An arginine projects from a helix of the target, a bacterial HMA domain-containing protein, just beyond a pair of cysteines. The light chain of an antibody Fv covers this patch, while the heavy chain lies along a neighboring strand.

Target sequence: MADAYKVDGMTCGGCARSVSNAIIKAAPDAAVTVDLATGTVLVDGGIPAELVRQAVETAGFDFGGVAG

Starting Fv: VH: QVQLVQSGAEVKKPGASVKVSCKASGYNFTRGYIHWVRQAPGQGLEWMGYIIPVLDSTDYHQNFKDRVTMTRDTSISTAYMELSRLRSDDTAVYYCARDNGALPDGRYEVIWGQGTTVTVSS VL: DIVMSQSPSSLSASVGDRVTITCKSSQSLYYSDDGDNDLAWYQQKPGKSPKLLIYWASTRASGVPDRFSGSGSGTDFTLTISSLQPEDFATYYCQQELSGYTFGQGTKLEIK

Modelled complex:
Amino acid sequence: MADAYKVDGMTCGGCARSVSNAIIKAAPDAAVTVDLATGTVLVDGGIPAELVRQAVETAGFDFGGVAG
Amino acid sequence: QVQLVQSGAEVKKPGASVKVSCKASGYNFTRGYIHWVRQAPGQGLEWMGYIIPVLDSTDYHQNFKDRVTMTRDTSISTAYMELSRLRSDDTAVYYCARDNGALPDGRYEVIWGQGTTVTVSS
Amino acid sequence: DIVMSQSPSSLSASVGDRVTITCKSSQSLYYSDDGDNDLAWYQQKPGKSPKLLIYWASTRASGVPDRFSGSGSGTDFTLTISSLQPEDFATYYCQQELSGYTFGQGTKLEIK
């Protein structure tokens, strides 16, 4: 089951891909879907939230915690 | 193998609504995006919007946001596009397309349904 | 909306020819943090669904022959078919994926 995270600062498809690539670089088994309309990042693969946070912030975006 | 099978052709009168279905198989339906794209006769491709099935979250192109509703039923792996207040210039082939999002191997794929012809005439 | 303009609108060519189709966006499609351009190329034959050829401006999709290549950055992009085959006669569309998913108007490639 995918985990959902809030990520602020993503305004375009390039931003979404940058975040996705950073997460996959940190966790090579992850699959990522980005909802730009709500700033939600879905991560499938059982990836720890702290690893997601580090990847998001390394990519230059603000990690807003677990969604919902 | 990944497949998107769309509902059959529709003939509608102006002012009516149409709902096109797109049944997915061969992949995890809750992963990625389903886009809707239409093509009027002899014209180019026009992006209408997408849905993210796991979130039930949509992003509509401005030209359609007042008239389009995109939904899904995850229990039968089916996405839907409903267009209301139809006009003759809504006559087109309507496609669904699956965008797989970001995968571990970096491979990007888009798989299209066969298209659904909608004819709006009085 | 990001406007995508293709050139030419139509083109006649012979089997074996090298064909070049261009696409210009009203805004840069380059996102500097990852060095990528959010530009795709599609092929569509009459009565068929579109088929993805190129994504991220220059990456060939799975199963696409080597004769198809994409190039360009920023606002100017090119699809090249190095040696045209009979099955390549189709309409080609570029698509930006930076803000929405809008297409160019298409380029019809016909047999000469």

Numbering runs sequentially along each chain. All structures here are modeled, and every effect on binding is computed from them rather than measured. Each variant is compared with the template, the best design so far.

The first variant combines heavy-chain A102R and L103K. The alanine shares a backbone hydrogen bond with target V32, and the leucine grazes target I24, A30 and A31. The pair is predicted to be harmful. Neither new residue can be placed reliably, so contacts offer no explanation.

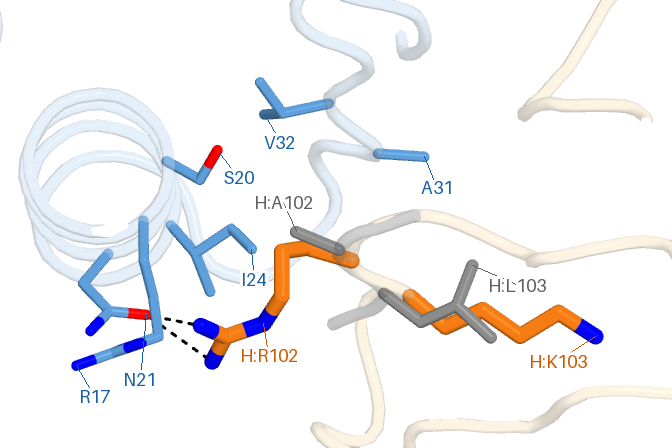
Heavy-chain A102R and L103K near target I24, A31 and V32, with old side chains gray, new ones orange and target residues blue. Only one of the repeated predictions is pictured each time, with dashes for its possible hydrogen bonds; a bond that most other predictions lack is treated as absent in the text.

Light-chain L98Y and S99I alter a leucine that rests on target C12 and bonds backbone to backbone with target G13, plus a serine with no lasting contact. This variant is expected to enhance affinity greatly and becomes the template. The tyrosine keeps both interactions, the isoleucine brushes target T11, and packing appears between light-chain D38 and target G13 and between heavy-chain A102 and target V32. The larger residues may seat the Fv more snugly, though neither can be credited alone.

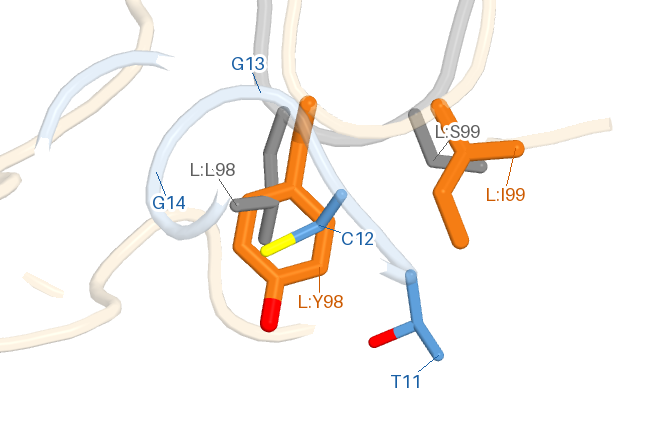
Light-chain L98Y and S99I beside target T11, C12, G13 and G14.

Heavy-chain G101 lightly touches target V32, as light-chain E97 does target G13. Mutating them together, G101L and E97D, is expected to reduce affinity sharply. Light-chain D34 gains a salt bridge to target R17, but the leucine finds no stable partner, and heavy-chain G32, Y33 and I52 lose contacts with target T33. Added bulk may displace the heavy chain from the strand.

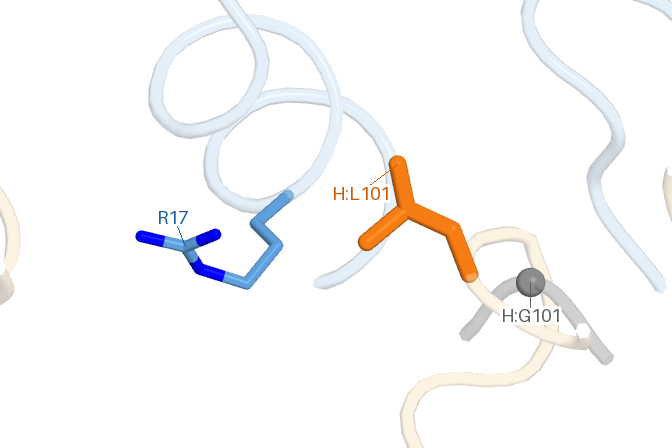
Heavy-chain G101L with target R17, the old binder superposed on the new pose.

Heavy-chain I52R replaces a residue lying against target T33 and D35, while light-chain D38Y replaces one that contacts target G13 and bonds to the G14 backbone. The combination is predicted to be very harmful. The model leaves both placements uncertain, though close-fitting sites plausibly lack room for larger side chains.

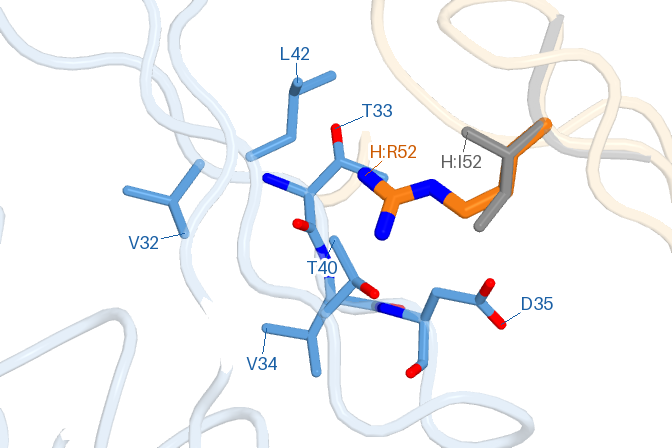
Heavy-chain I52R near target T33 and D35, the variant superposed on the earlier pose.

In the template, heavy-chain R31 leans on target A31 and forms a salt bridge with target D44, whereas light-chain Y101 has no persistent contact. Their mutations R31Y and Y101W are together expected to reduce affinity. The new tyrosine contacts and hydrogen-bonds to target D44, and the tryptophan stays unengaged. A neutral hydrogen bond may be a poor substitute for the charge pair.

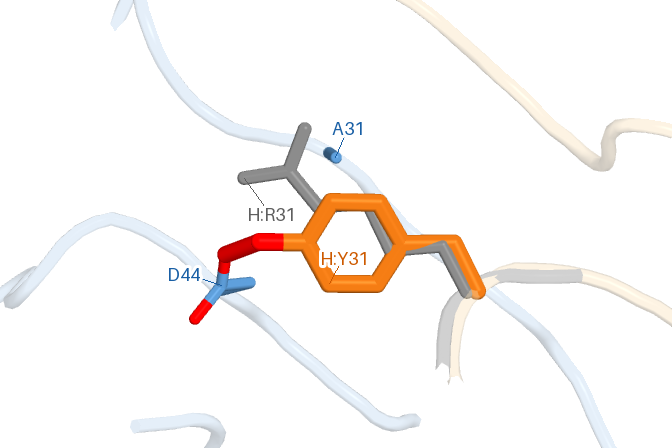
Heavy-chain R31Y beside target A31 and D44.

Heavy-chain G32H adds a side chain to a glycine whose backbone bonds to target T33. A large reduction in affinity is expected. The histidine makes no lasting contact, and the bond passes to heavy-chain R31. Heavy-chain I52 loses target T33, and heavy-chain A102 loses both its bond and its packing with target V32. Glycine probably permits an approach that histidine obstructs.

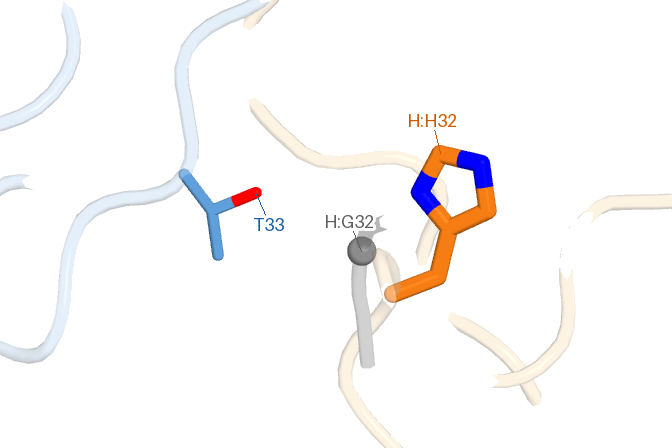
Heavy-chain G32H beside target T33.

Heavy-chain G32T puts a smaller residue at that backbone-bonding position, accompanied by heavy-chain T58L, where the threonine skims target A37. This variant is predicted to be harmful. The leucine's contact remains marginal, the bond to target T33 again shifts to heavy-chain R31, and heavy-chain I52 and V54 lose target T33 and L42, respectively. Even threonine seems to disturb the fit along the strand.

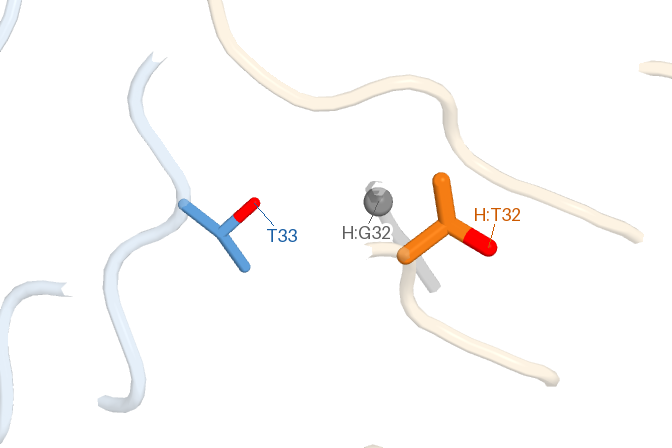
Heavy-chain G32T beside target T33.

Light-chain D36L changes an aspartate that, in this template, only grazes target R17. The mutation is predicted to be very helpful and is carried forward. Leucine packs against the arginine, light-chain D34 forms a salt bridge to it, and light-chain I99 settles against target C12. Arginine has a hydrocarbon stem as well as a charged tip, and a nonpolar neighbor likely serves it better than another carboxylate in an already acidic loop.

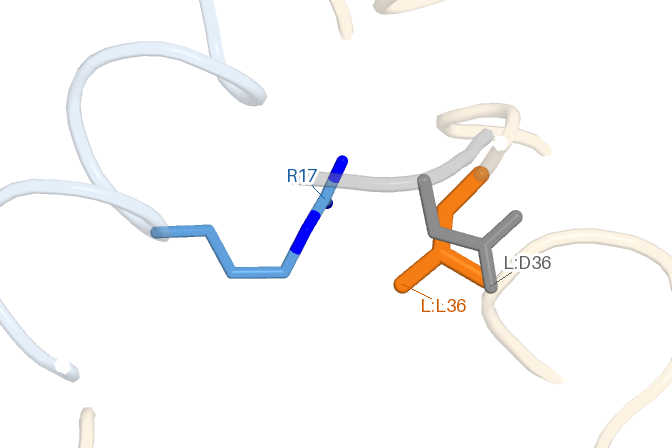
Light-chain D36L beside target R17.

Heavy-chain L103F enlarges the leucine that brushes target I24, A30 and A31. It is expected to reduce affinity substantially. Phenylalanine retains only a faint contact with target I24, suggesting that a rigid ring fits poorly, although so small a contact change hardly explains the size of the effect.

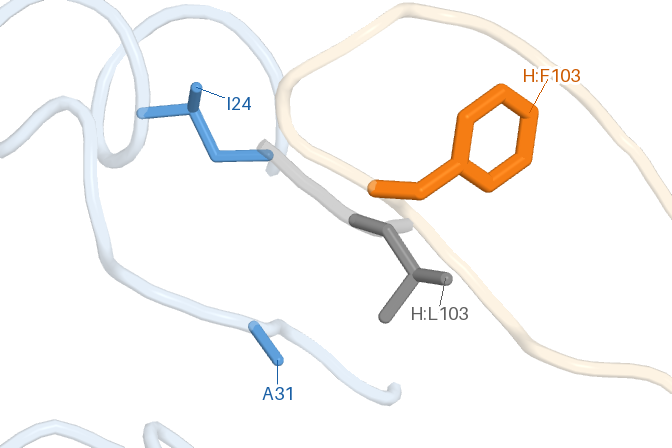
Heavy-chain L103F near target I24 and A31.

Heavy-chain R31Y and G32F replace the arginine that engages target A31 and D44 and the glycine bonded to target T33. Together they are predicted to be very harmful. The tyrosine reaches target A2 and D44 and takes over the backbone bond, but the phenylalanine scarcely meets target T33, and heavy-chain P104 leaves target P28 and A30. The new contacts apparently cannot repay the lost salt bridge and altered fit.

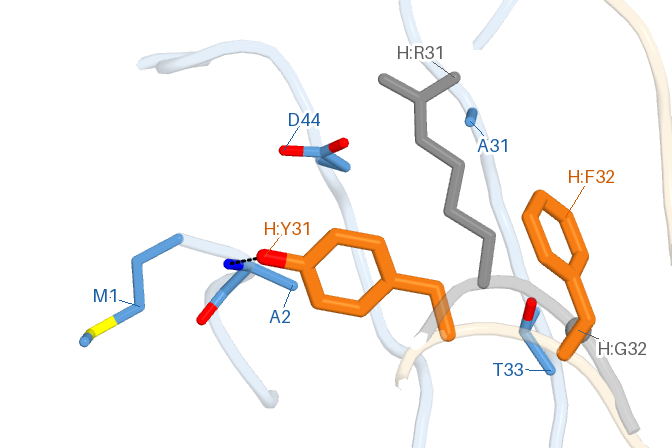
Heavy-chain R31Y and G32F among target A2, A31, T33 and D44.

Light-chain E97Y exchanges a glutamate just within reach of target G13 for an aromatic residue. Reduced affinity is expected. Tyrosine touches that glycine no more firmly, and light-chain D38 stops packing against it, perhaps because the ring crowds its surroundings.

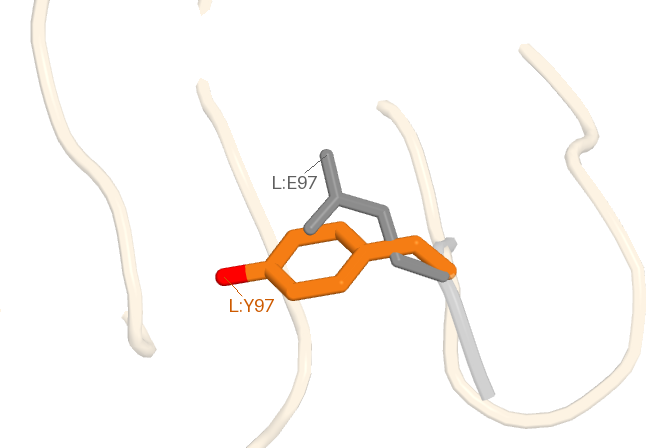
Light-chain E97Y, with no target residue near enough to be drawn.

Heavy-chain L103T and light-chain E97S shorten two residues with glancing contacts, the first to target I24, A30 and A31, the second to target G13. The pair is expected to enhance affinity and enters the template. Those contacts persist, while light-chain I99 loses its packing on target C12, so the contacts do not explain the gain. Less crowding or the removal of a poorly paired charge may contribute.

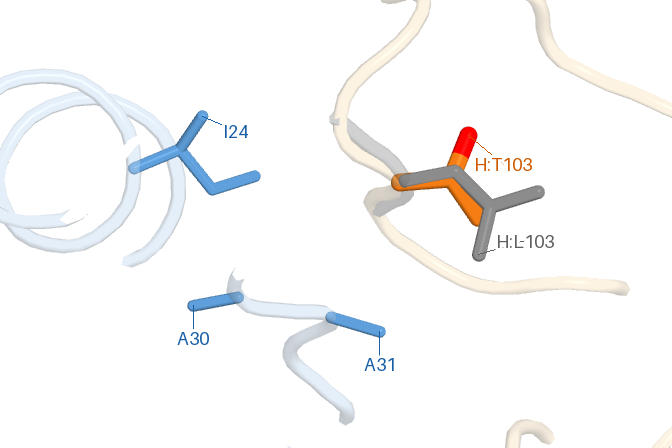
Heavy-chain L103T near target I24, A30 and A31.

Heavy-chain Y50R and light-chain Y31M remove two tyrosines, one hydrogen-bonded to target D35, the other spread over target C12, G14, C15 and S18. The variant is predicted to be strongly harmful. Arginine forms a salt bridge with target D35 and the light chain gains hydrogen bonds elsewhere, but methionine covers only target G14 and C15, and heavy-chain P104 loses target P28. A flexible side chain may be unable to replace the broad ring.

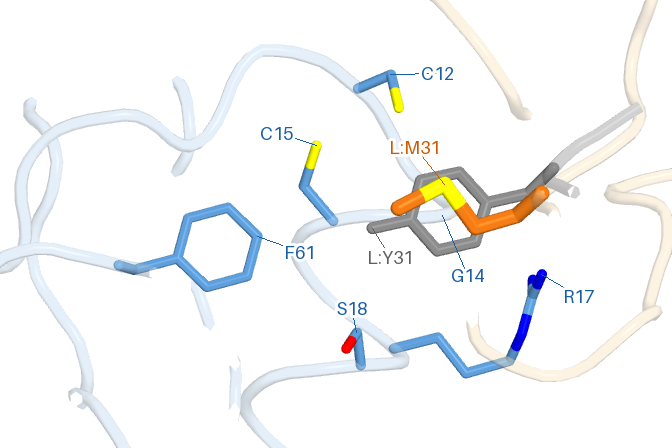
Light-chain Y31M near target C12, G14, C15 and S18.

Light-chain Y31I replaces that same ring, together with heavy-chain T103I at the loose contact with target I24, A30 and A31. These mutations are expected to reduce affinity markedly. The heavy-chain isoleucine touches what threonine did, while the light-chain one packs only against target G14 and R17. Despite some gains elsewhere, heavy-chain Y50 loses its bond to target D35, and packing is lost at target A37 and G13. Loss of the ring over the cysteines is again a plausible cause.

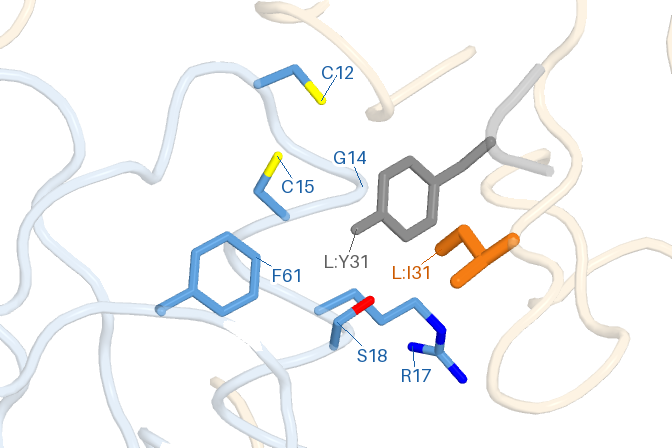
Light-chain Y31I near target C12, G14, C15 and R17.

Heavy-chain Y50I and light-chain Y98K change the tyrosine bonded to target D35 and the one engaging target C12 and G13. The predicted effect is very harmful. Isoleucine has no stable contact, whereas lysine preserves both the packing and the backbone bond. The missing hydrogen bond, a charge beside the cysteine, or both could be responsible.

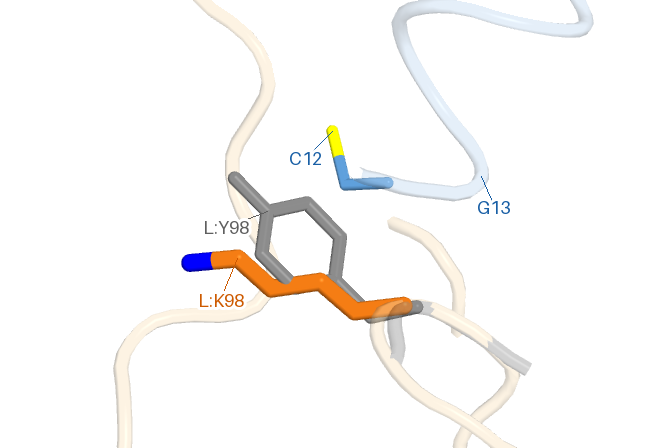
Light-chain Y98K beside target C12 and G13.

Heavy-chain G32T and A102L enlarge two residues whose backbones bond to target T33 and V32, respectively. Affinity is expected to be greatly reduced. Both bonds disappear, along with packing by heavy-chain Y33 on target T33 and V34 and by heavy-chain I52 on target T33. The added bulk probably holds the backbones apart.

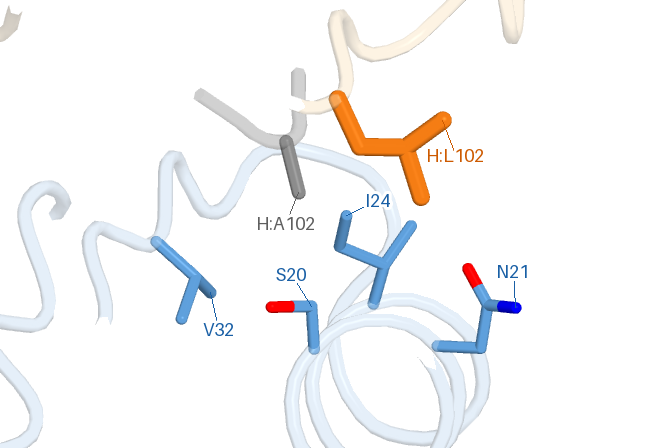
Heavy-chain A102L near target S20, N21, I24 and V32.

The best design carries light-chain D36L, E97S, L98Y and S99I with heavy-chain L103T. Its interface is modeled with confidence, and together the mutations are expected to enhance affinity greatly over the start.

Final Fv: VH: QVQLVQSGAEVKKPGASVKVSCKASGYNFTRGYIHWVRQAPGQGLEWMGYIIPVLDSTDYHQNFKDRVTMTRDTSISTAYMELSRLRSDDTAVYYCARDNGATPDGRYEVIWGQGTTVTVSS VL: DIVMSQSPSSLSASVGDRVTITCKSSQSLYYSDDGLNDLAWYQQKPGKSPKLLIYWASTRASGVPDRFSGSGSGTDFTLTISSLQPEDFATYYCQQSYIGYTFGQGTKLEIK

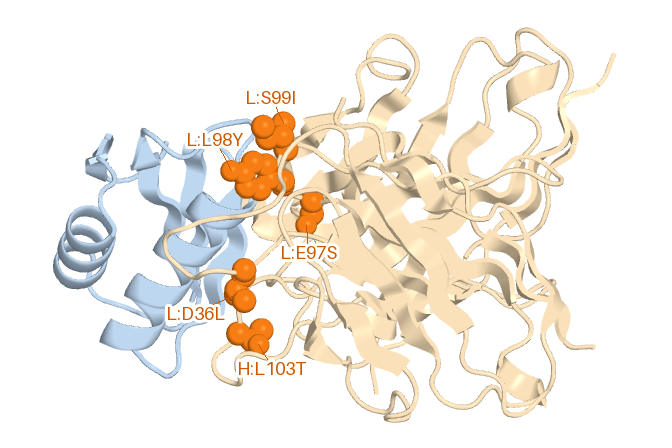
The final complex, with the target pale blue, the binder pale orange and side chains that differ from the start as orange spheres.

The predictions favor a close backbone approach to target V32 through V34, with glycine at heavy-chain 32 and small residues at heavy-chain 101 and 102. Around these, heavy-chain Y33, I52, V54, L55 and P104 supply packing, heavy-chain Y50 and S57 offer hydroxyls to target D35, and heavy-chain R31 pairs with target D44. Several of these preferences rest on paired mutations or modeled contacts alone.

At target R17, the favored arrangement joins nonpolar light-chain L36 and W56 with acidic light-chain D34 and D38. The cysteine patch appears best served by tyrosines at light-chain 31 and 98, with isoleucine at light-chain 99. Compact polar residues suit heavy-chain 103 and light-chain 97. The predictions argue against aromatic rings at those two positions, and against added bulk where the heavy-chain backbone meets the target strand.